The target is a thioredoxin family protein.

Target sequence: MKRKILIITTKNCLGCSIQTKNVQTAIAKSSKNIELEVKDFSELPKRVLAKYKAYDYPFTSYELNDVVKFTSTGSCALAQIQRYIDLYI

Starting nanobody, numbered sequentially rather than by an antibody scheme: EVQLVESGGGLVQPGGSLTLSCAASGSTSNIFFAAWYRQAPGKKRELVAGIFSYGDEYYMDSVKGRFTISRDNAKNSVYLQMNSLRAEDTAVYYCTALVYRSGRYIMRRYWGQGTLVTVSS

Backbone model:
């Protein structure tokens, strides 16, 4: 099982910092092996942003075996992120 | 590449104390989170206690006030002090570390082999 969370961010974004910390904490508390990647939107090709429809930041993608299972925008509470991990990846 | 080796498990009477040690080797400068999990027979693995690189600590409710996680950066080691042990603390205890991979904010989890703690009169 390959589990990945991608967070797409922008500069000077408090919500991005909150989401990143909450996702890091959720991964730390999970027994699942989850890879985390955090990328500023400018580090991604425009075609990738269009495919995700990632135009509001932070944008979070929850992926299992290279398939997007769930996405969210904005910061989420730790418990919500833990539930998304449990349900979708 | 991080290797984790646990030690300190054993048999102890209820109310007793035990210290678990986890020695980390390899690329240990990028450890974001180090923790102890436990698994009793027929139960799911559960997070017992953890310590973040920025110093914050986590404890499951049933061990708060009885267990203390700590680290020794000079020895690249993480410890779990277990006091007031109960029969329900009997489990295999696993050390784990969440480590940044260089260059991309990619984190990967590593596990030790486990050490058995038995609390029995």
């Amino acid at each position: 099982m390959k589990r990945k969370i991608l967070i797409i961010t922008t500069k000077n974004c408090l919500g991005c910092s909150i989401q990143t910390k909450n996702v890091q904490t959720a991964i730390a508390k999970s027994s699942k092996n989850i890879e985390l990647e955090v990328k500023d939107f400018s580090e991604l090709p425009k075609r990738v942003l269009a495919k995700y429809k990632a135009y509001d930041y932070p944008f979070t993608s929850y992926e299992l075996n290279d398939v997007v299972k769930f996405t969210s925008t904005g910061s989420c509470a730790l418990a919500q992120i833990q539930r998304y991990i449990d349900l979708y990846i | 590449e991080v290797q984790l080796v646990e030690s300190g498990g054993g048999l102890v009477q209820p109310g007793g104390s035990l210290t678990l040690s986890c020695a980390a080797s390899g690329s240990t400068s990028n450890i974001f989170f180090a923790a102890w999990y436990r698994q009793a027979p027929g139960k799911k693995r559960e997070l017992v206690a953890g310590i973040f690189s920025y110093g914050d600590e986590y404890y499951m409710d049933s061990v708060k006030g009885r267990f203390t996680i700590s680290r020794d950066n000079a020895k690249n080691s993480v410890y779990l002090q277990m006091n007031s042990l109960r029969a329900e603390d009997t489990a295999v205890y696993y050390c784990t570390a969440l480590v940044y991979r260089s260059g991309r904010y990619i984190m990967r989890r590593y596990w030790g082999q486990g050490t058995l703690v038995t609390v029995s009169s």

All structures and outcomes here are computed predictions, not experimental measurements.

## Mutant 1: F33M

After F33M, the binder is predicted to hold the target more loosely than the starting design, which remains the current lead. Phe33 in CDR1 rests against Ala28 on a target helix, whereas the methionine mutant cannot be placed reliably. A flat, rigid ring may cover the small alanine better than a flexible chain does.

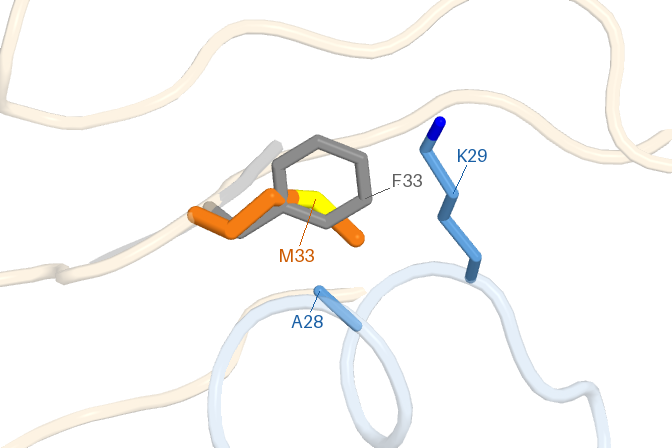
F33M beside target Ala28 and Lys29, with the old side chain gray, the new one orange and target residues blue. Dashes in these pictures mark polar contacts in a single prediction; a bond that most other predictions lack is treated as absent in the text.

## Mutant 2: L98V

With L98V in place, the binder is predicted to underperform the current lead. Leu98 in CDR3 sits against target Ile27 and Ala28. The mutant's binding position is uncertain, but valine is a carbon shorter and may not reach this nonpolar patch.

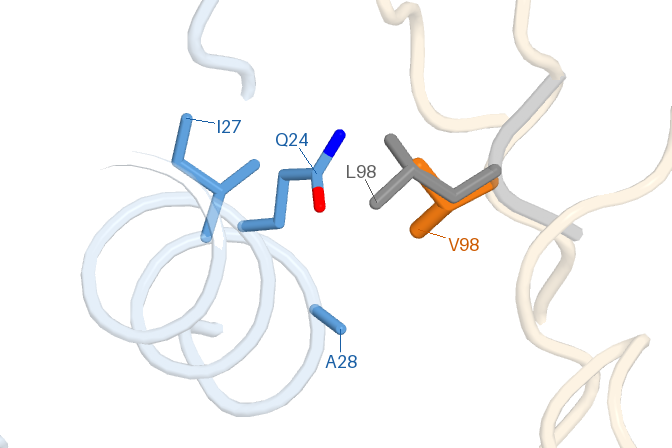
L98V with target Gln24, Ile27 and Ala28.

## Mutant 3: F52G/Y100H/Y105W

Once F52G/Y100H/Y105W is introduced, the binder is expected to bind more loosely. In the lead, CDR2 Phe52 covers target Thr25 and Ala28, while in CDR3 Tyr100 grazes target Gln24 and Tyr105 leans on target Val38. No dependable complex emerges for the mutant. Stripping the Phe52 ring from the helix is a plausible cost, though the three mutations cannot be separated.

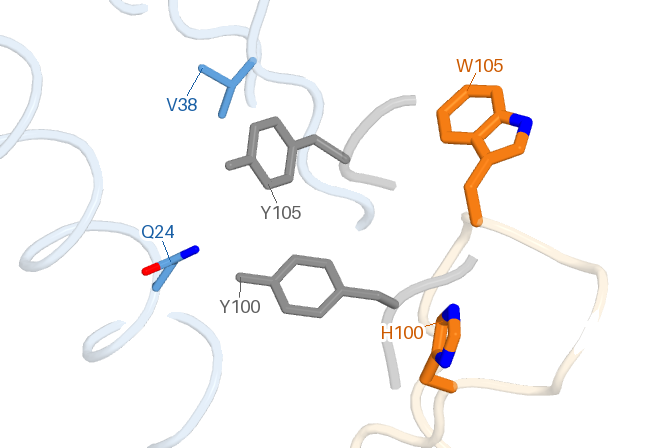
Y105W and Y100H, overlaid on the earlier design's pose, with target Gln24 and Val38.

## Mutant 4: M107T

Versus the current lead, M107T is predicted to bind worse. Met107 in CDR3 spans the target's helix and strand, touching Gln24, Ile27 and Leu36. Threonine's contacts are unresolved, but it is probably too short and polar to fill that space.

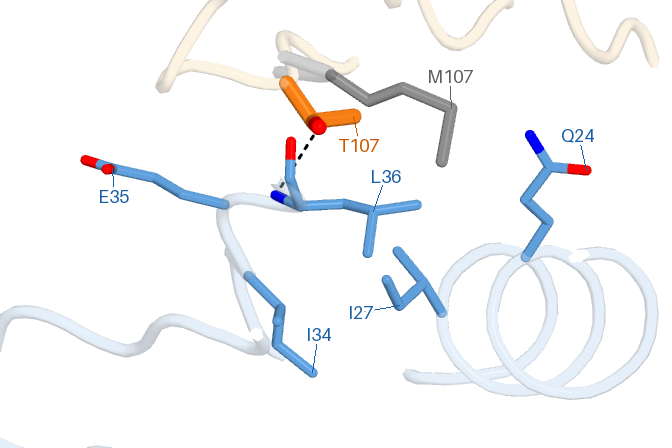
M107T among target Gln24, Ile27, Ile34, Glu35 and Leu36.

## Mutant 5: Y54D/M107H

Y54D/M107H renders the modelled binder less sticky toward the target. Tyr54 in CDR2 only brushes target Lys21 and Thr25, while binder Met107 lies against target Gln24, Ile27 and Leu36. The mutant has no trustworthy placement. A polar histidine may suit that largely nonpolar site poorly, as threonine seems to, but the new aspartate could also contribute.

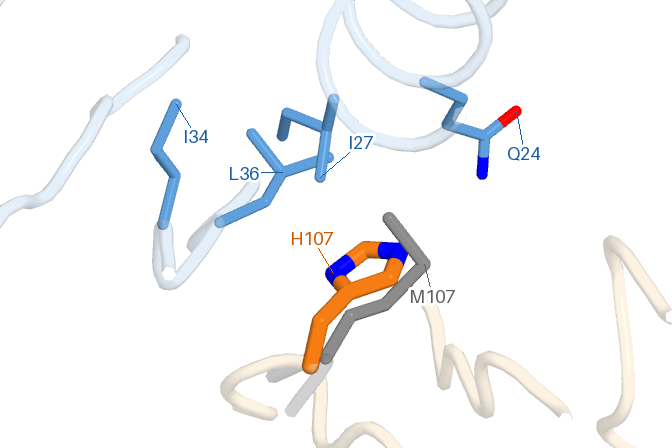
M107H with target Gln24, Ile27, Ile34 and Leu36.

## Mutant 6: F32H/L98H/R109S

F32H/L98H/R109S leaves the nanobody a weaker predicted binder. In the lead, CDR1 Phe32 meets target Gln24, binder Leu98 covers target Ile27 and Ala28, and CDR3 Arg109 hydrogen bonds to the target backbone at Ile27, Ala28 and Ser30. How the mutant sits is unclear. The histidines add polarity to packing positions and serine lacks arginine's reach, any of which could matter.

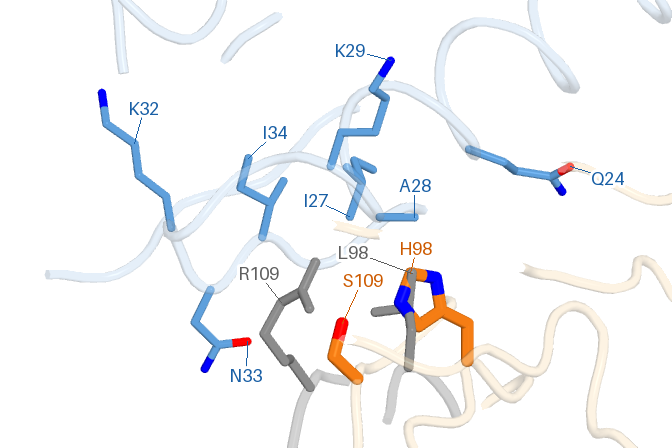
R109S and L98H near target Ile27, Ala28, Asn33 and their neighbours.

## Mutant 7: Y58L/Y100W/Y105L

After Y58L/Y100W/Y105L, the binder is predicted to hold the target more tightly than the current lead does, and all three mutations carry forward. In CDR2, Leu58 packs against target Lys29, which the tyrosine scarcely reached. Binder Trp100 turns a glancing contact with target Gln24 into packing against Gln24, Leu36 and Val38. Binder position 105 trades packing on target Val38 for a backbone-to-backbone hydrogen bond with it, while binder Arg109 loses its bond to target Ala28.

The broader tryptophan ring and pairing along the target strand are both plausible gains, but no mutation is tested alone.

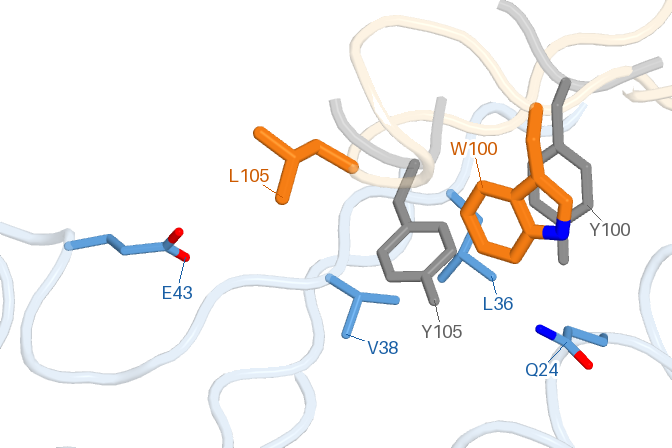
Y105L and Y100W with target Gln24, Leu36, Val38 and Glu43.

## Mutant 8: F32I/I106V/R108Q

With F32I/I106V/R108Q in place, the binder is computed to underperform the current lead. There, binder Phe32 touches target Gln24, CDR3 Ile106 lies along target Glu35 and Glu37, and neighbouring Arg108 both packs against Glu35 and forms a salt bridge with it. The new contacts cannot be read reliably. Glutamine has no charge to sustain the bridge, though the two smaller nonpolar side chains may share the blame.

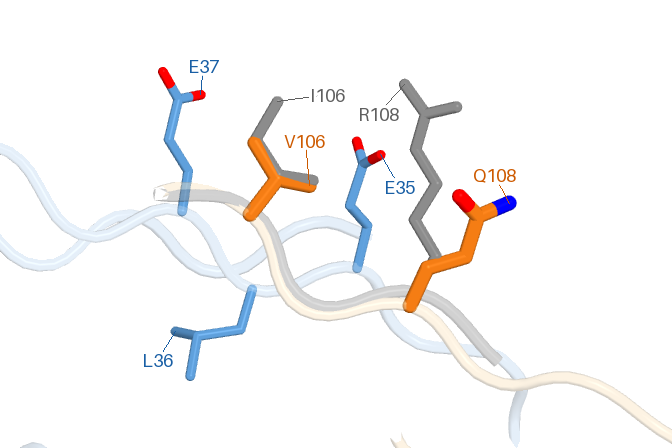
I106V and R108Q beside target Glu35, Leu36 and Glu37.

## Mutant 9: F52V/L98F

Once F52V/L98F is introduced, the binder is expected to bind far more loosely. The lead's Phe52 and Leu98 converge on target Ala28, with Leu98 also touching target Ile27. The mutant finds no convincing pose. Shrinking one side chain and enlarging the other may spoil a close fit around the helix, even though both stay nonpolar.

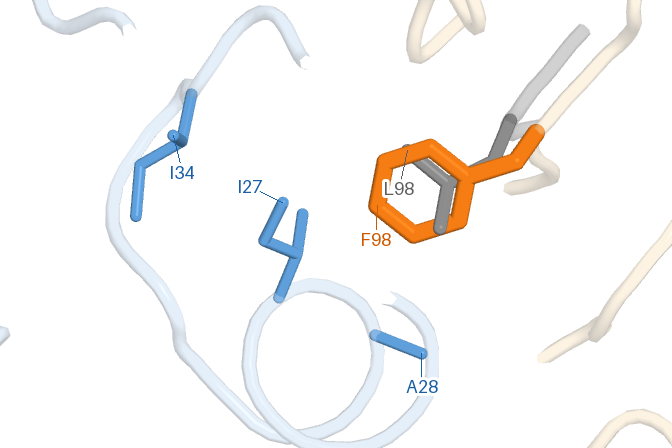
L98F with target Ile27, Ala28 and Ile34.

## Mutant 10: L105S/R109Q

Versus the current lead, L105S/R109Q is predicted to bind worse. Binder Leu105 and Arg109 hydrogen bond to the target backbone at Val38 and Ile27, respectively, and the mutant is too uncertainly placed to show whether either bond survives. Serine could in principle keep the main-chain bond, so the cost may lie in its small side chain or in glutamine's shorter reach.

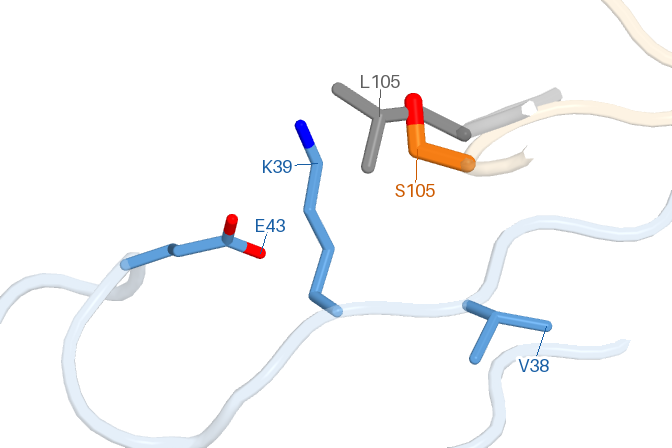
L105S near target Val38, Lys39 and Glu43.

## Mutant 11: F52I/R108W

F52I/R108W renders the modelled binder much less sticky toward the target. It removes both the Phe52 ring from target Ala28 and the Arg108 charge from target Glu35. With no reliable structure for the mutant, either loss, or the bulk of tryptophan, could be responsible.

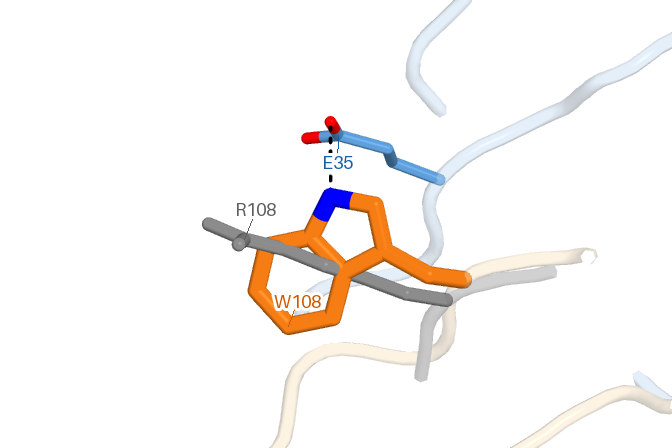
R108W beside target Glu35.

## Mutant 12: M107L

M107L leaves the nanobody about as good a predicted binder as the current lead, and is not adopted here. Like methionine, binder Leu107 packs against target Leu36 and pairs with its backbone. It gives up contact with target Gln24 and Ile27, and binder Trp100 loses touch with Leu36. Leucine's similar size and nonpolar character seem sufficient despite these losses.

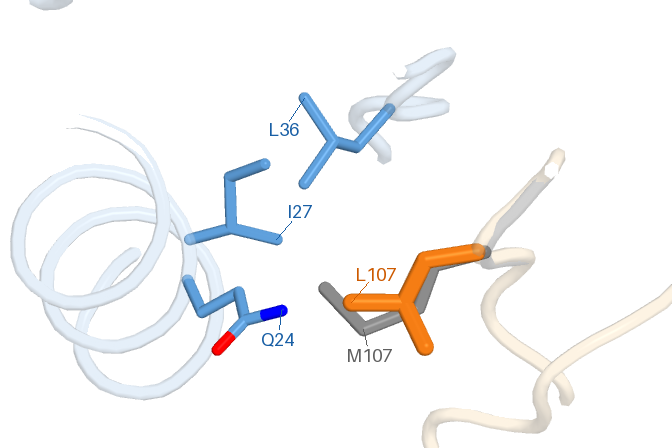
M107L with target Gln24, Ile27 and Leu36.

## Mutant 13: L105Q/M107L

After L105Q/M107L, the binder is predicted to hold the target far more tightly, and it becomes the current lead. Binder Gln105 keeps the backbone bond to target Val38 and adds a hydrogen bond to target Glu43, which leucine's side chain cannot make. Binder Leu107 again retains target Leu36 but not Gln24 or Ile27. Elsewhere, binder Trp100 and Arg108 lose their packing on target Leu36 and Glu35, respectively.

Since M107L alone changes little, the gain probably comes from glutamine's polar amide, although it may depend on having Leu107 nearby.

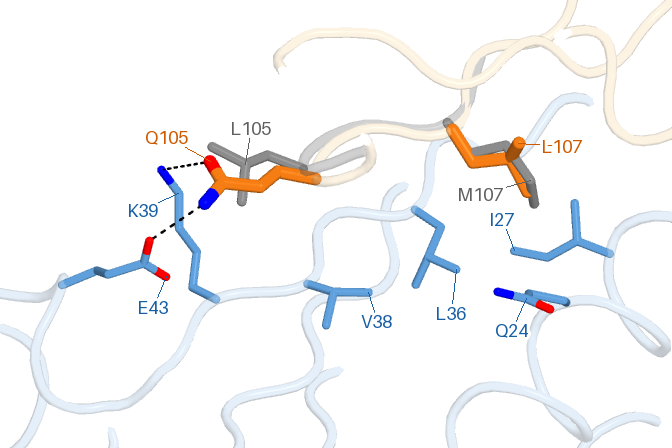
M107L and L105Q with target Gln24, Ile27, Leu36, Val38, Lys39 and Glu43.

## Mutant 14: F32L

With F32L in place, the binder is predicted to outperform the current lead, and replaces it. Binder Leu32 rests on target Gln24 just as phenylalanine did, while binder Phe52 regains contact with target Thr25. The smaller side chain may let the neighbouring loops settle against the helix.

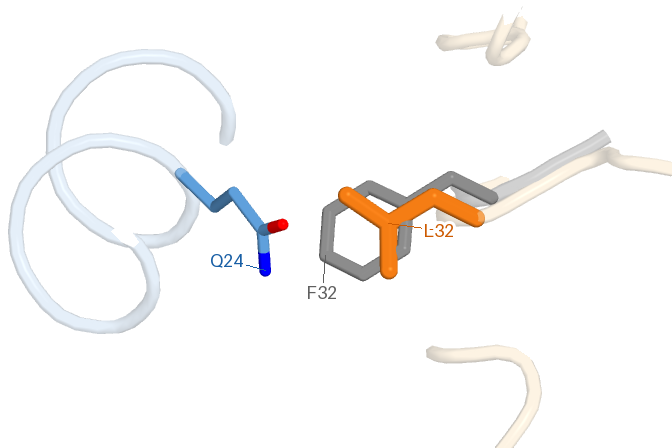
F32L beside target Gln24.

## Mutant 15: L32Q/R108I

Once L32Q/R108I is introduced, the binder is expected to bind far more loosely. Binder Gln32 still meets target Gln24, but Ile108 hardly reaches target Glu35 and the salt bridge is gone. Binder Arg109 recovers its bond to the backbone of target Ala28 and stops packing on target Asn33, which now hydrogen bonds to binder Trp111. The lost charge pair is the likeliest cause, though L32Q cannot be excluded.

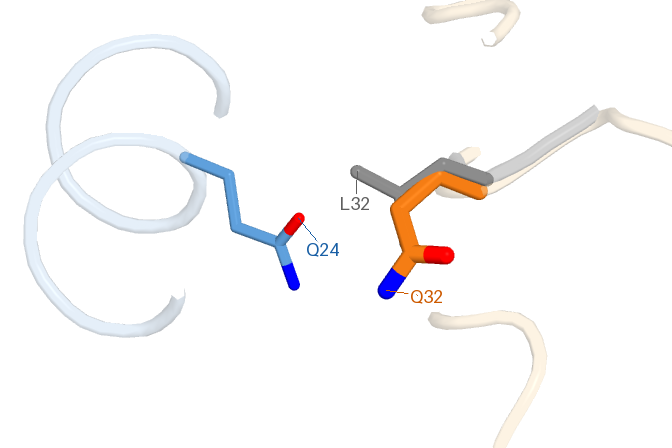
L32Q beside target Gln24.

## Mutant 16: L98M

Versus the current lead, L98M is predicted to bind worse. Methionine covers target Ile27 and Ala28, as leucine does. Binder Tyr54 gains packing on target Lys21, and binder Arg109 swaps contact with target Asn33 for a bond to the Ala28 backbone. These contacts do not explain the decline; methionine's flexibility may be a cost.

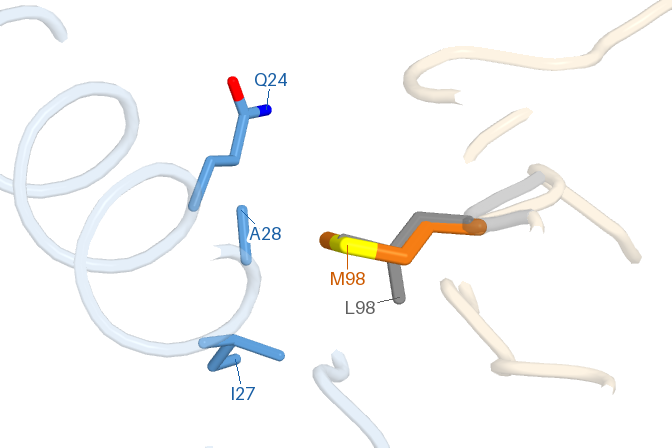
L98M with target Gln24, Ile27 and Ala28.

## Final design

The best design is mutant 14, which carries F32L/Y58L/Y100W/Y105Q/M107L relative to the start. It is predicted to bind far better than the starting nanobody, with a confidently modelled interface.

Final sequence: EVQLVESGGGLVQPGGSLTLSCAASGSTSNILFAAWYRQAPGKKRELVAGIFSYGDELYMDSVKGRFTISRDNAKNSVYLQMNSLRAEDTAVYYCTALVWRSGRQILRRYWGQGTLVTVSS

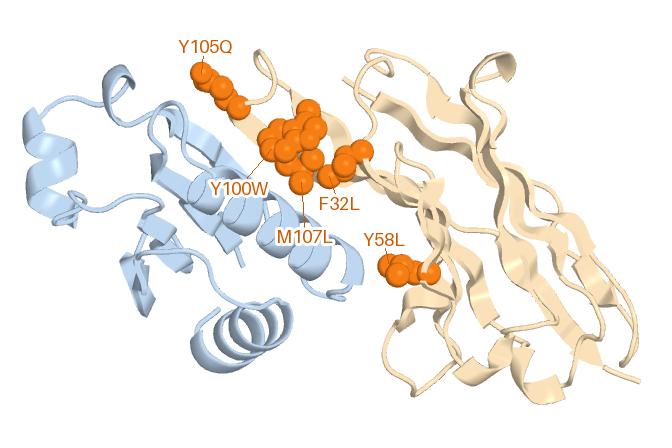
The final complex, with the target pale blue, the binder pale orange and side chains that differ from the start as orange spheres.

## What the predictions favor

Along the target strand, the predictions favor a CDR3 whose backbone pairs with target Val38 and Leu36 through binder positions 105 and 107. Glutamine does best at 105, hydrogen bonding to target Lys39 and Glu43 in the final model. Position 107 suits leucine or methionine, and binder Trp100 lays a broad ring over target Leu36 and Val38. Binder Ile106 and Arg108 meet target Glu35 with packing and a positive charge.

Against the target helix, they favor closely fitted nonpolar side chains: the binder's Leu32, Leu58 and Leu98, and the rings of Phe33 and Phe52. Framework Tyr37 and CDR3 Arg109 add hydrogen bonds to the target backbone at Ser30 and Ile27.

Single mutations argue against methionine at binder position 33, valine or methionine at 98, and threonine at 107. Replacing binder Phe52, Arg108 or Arg109 also looks best avoided: every such mutant is predicted to bind worse, though each carries other mutations too.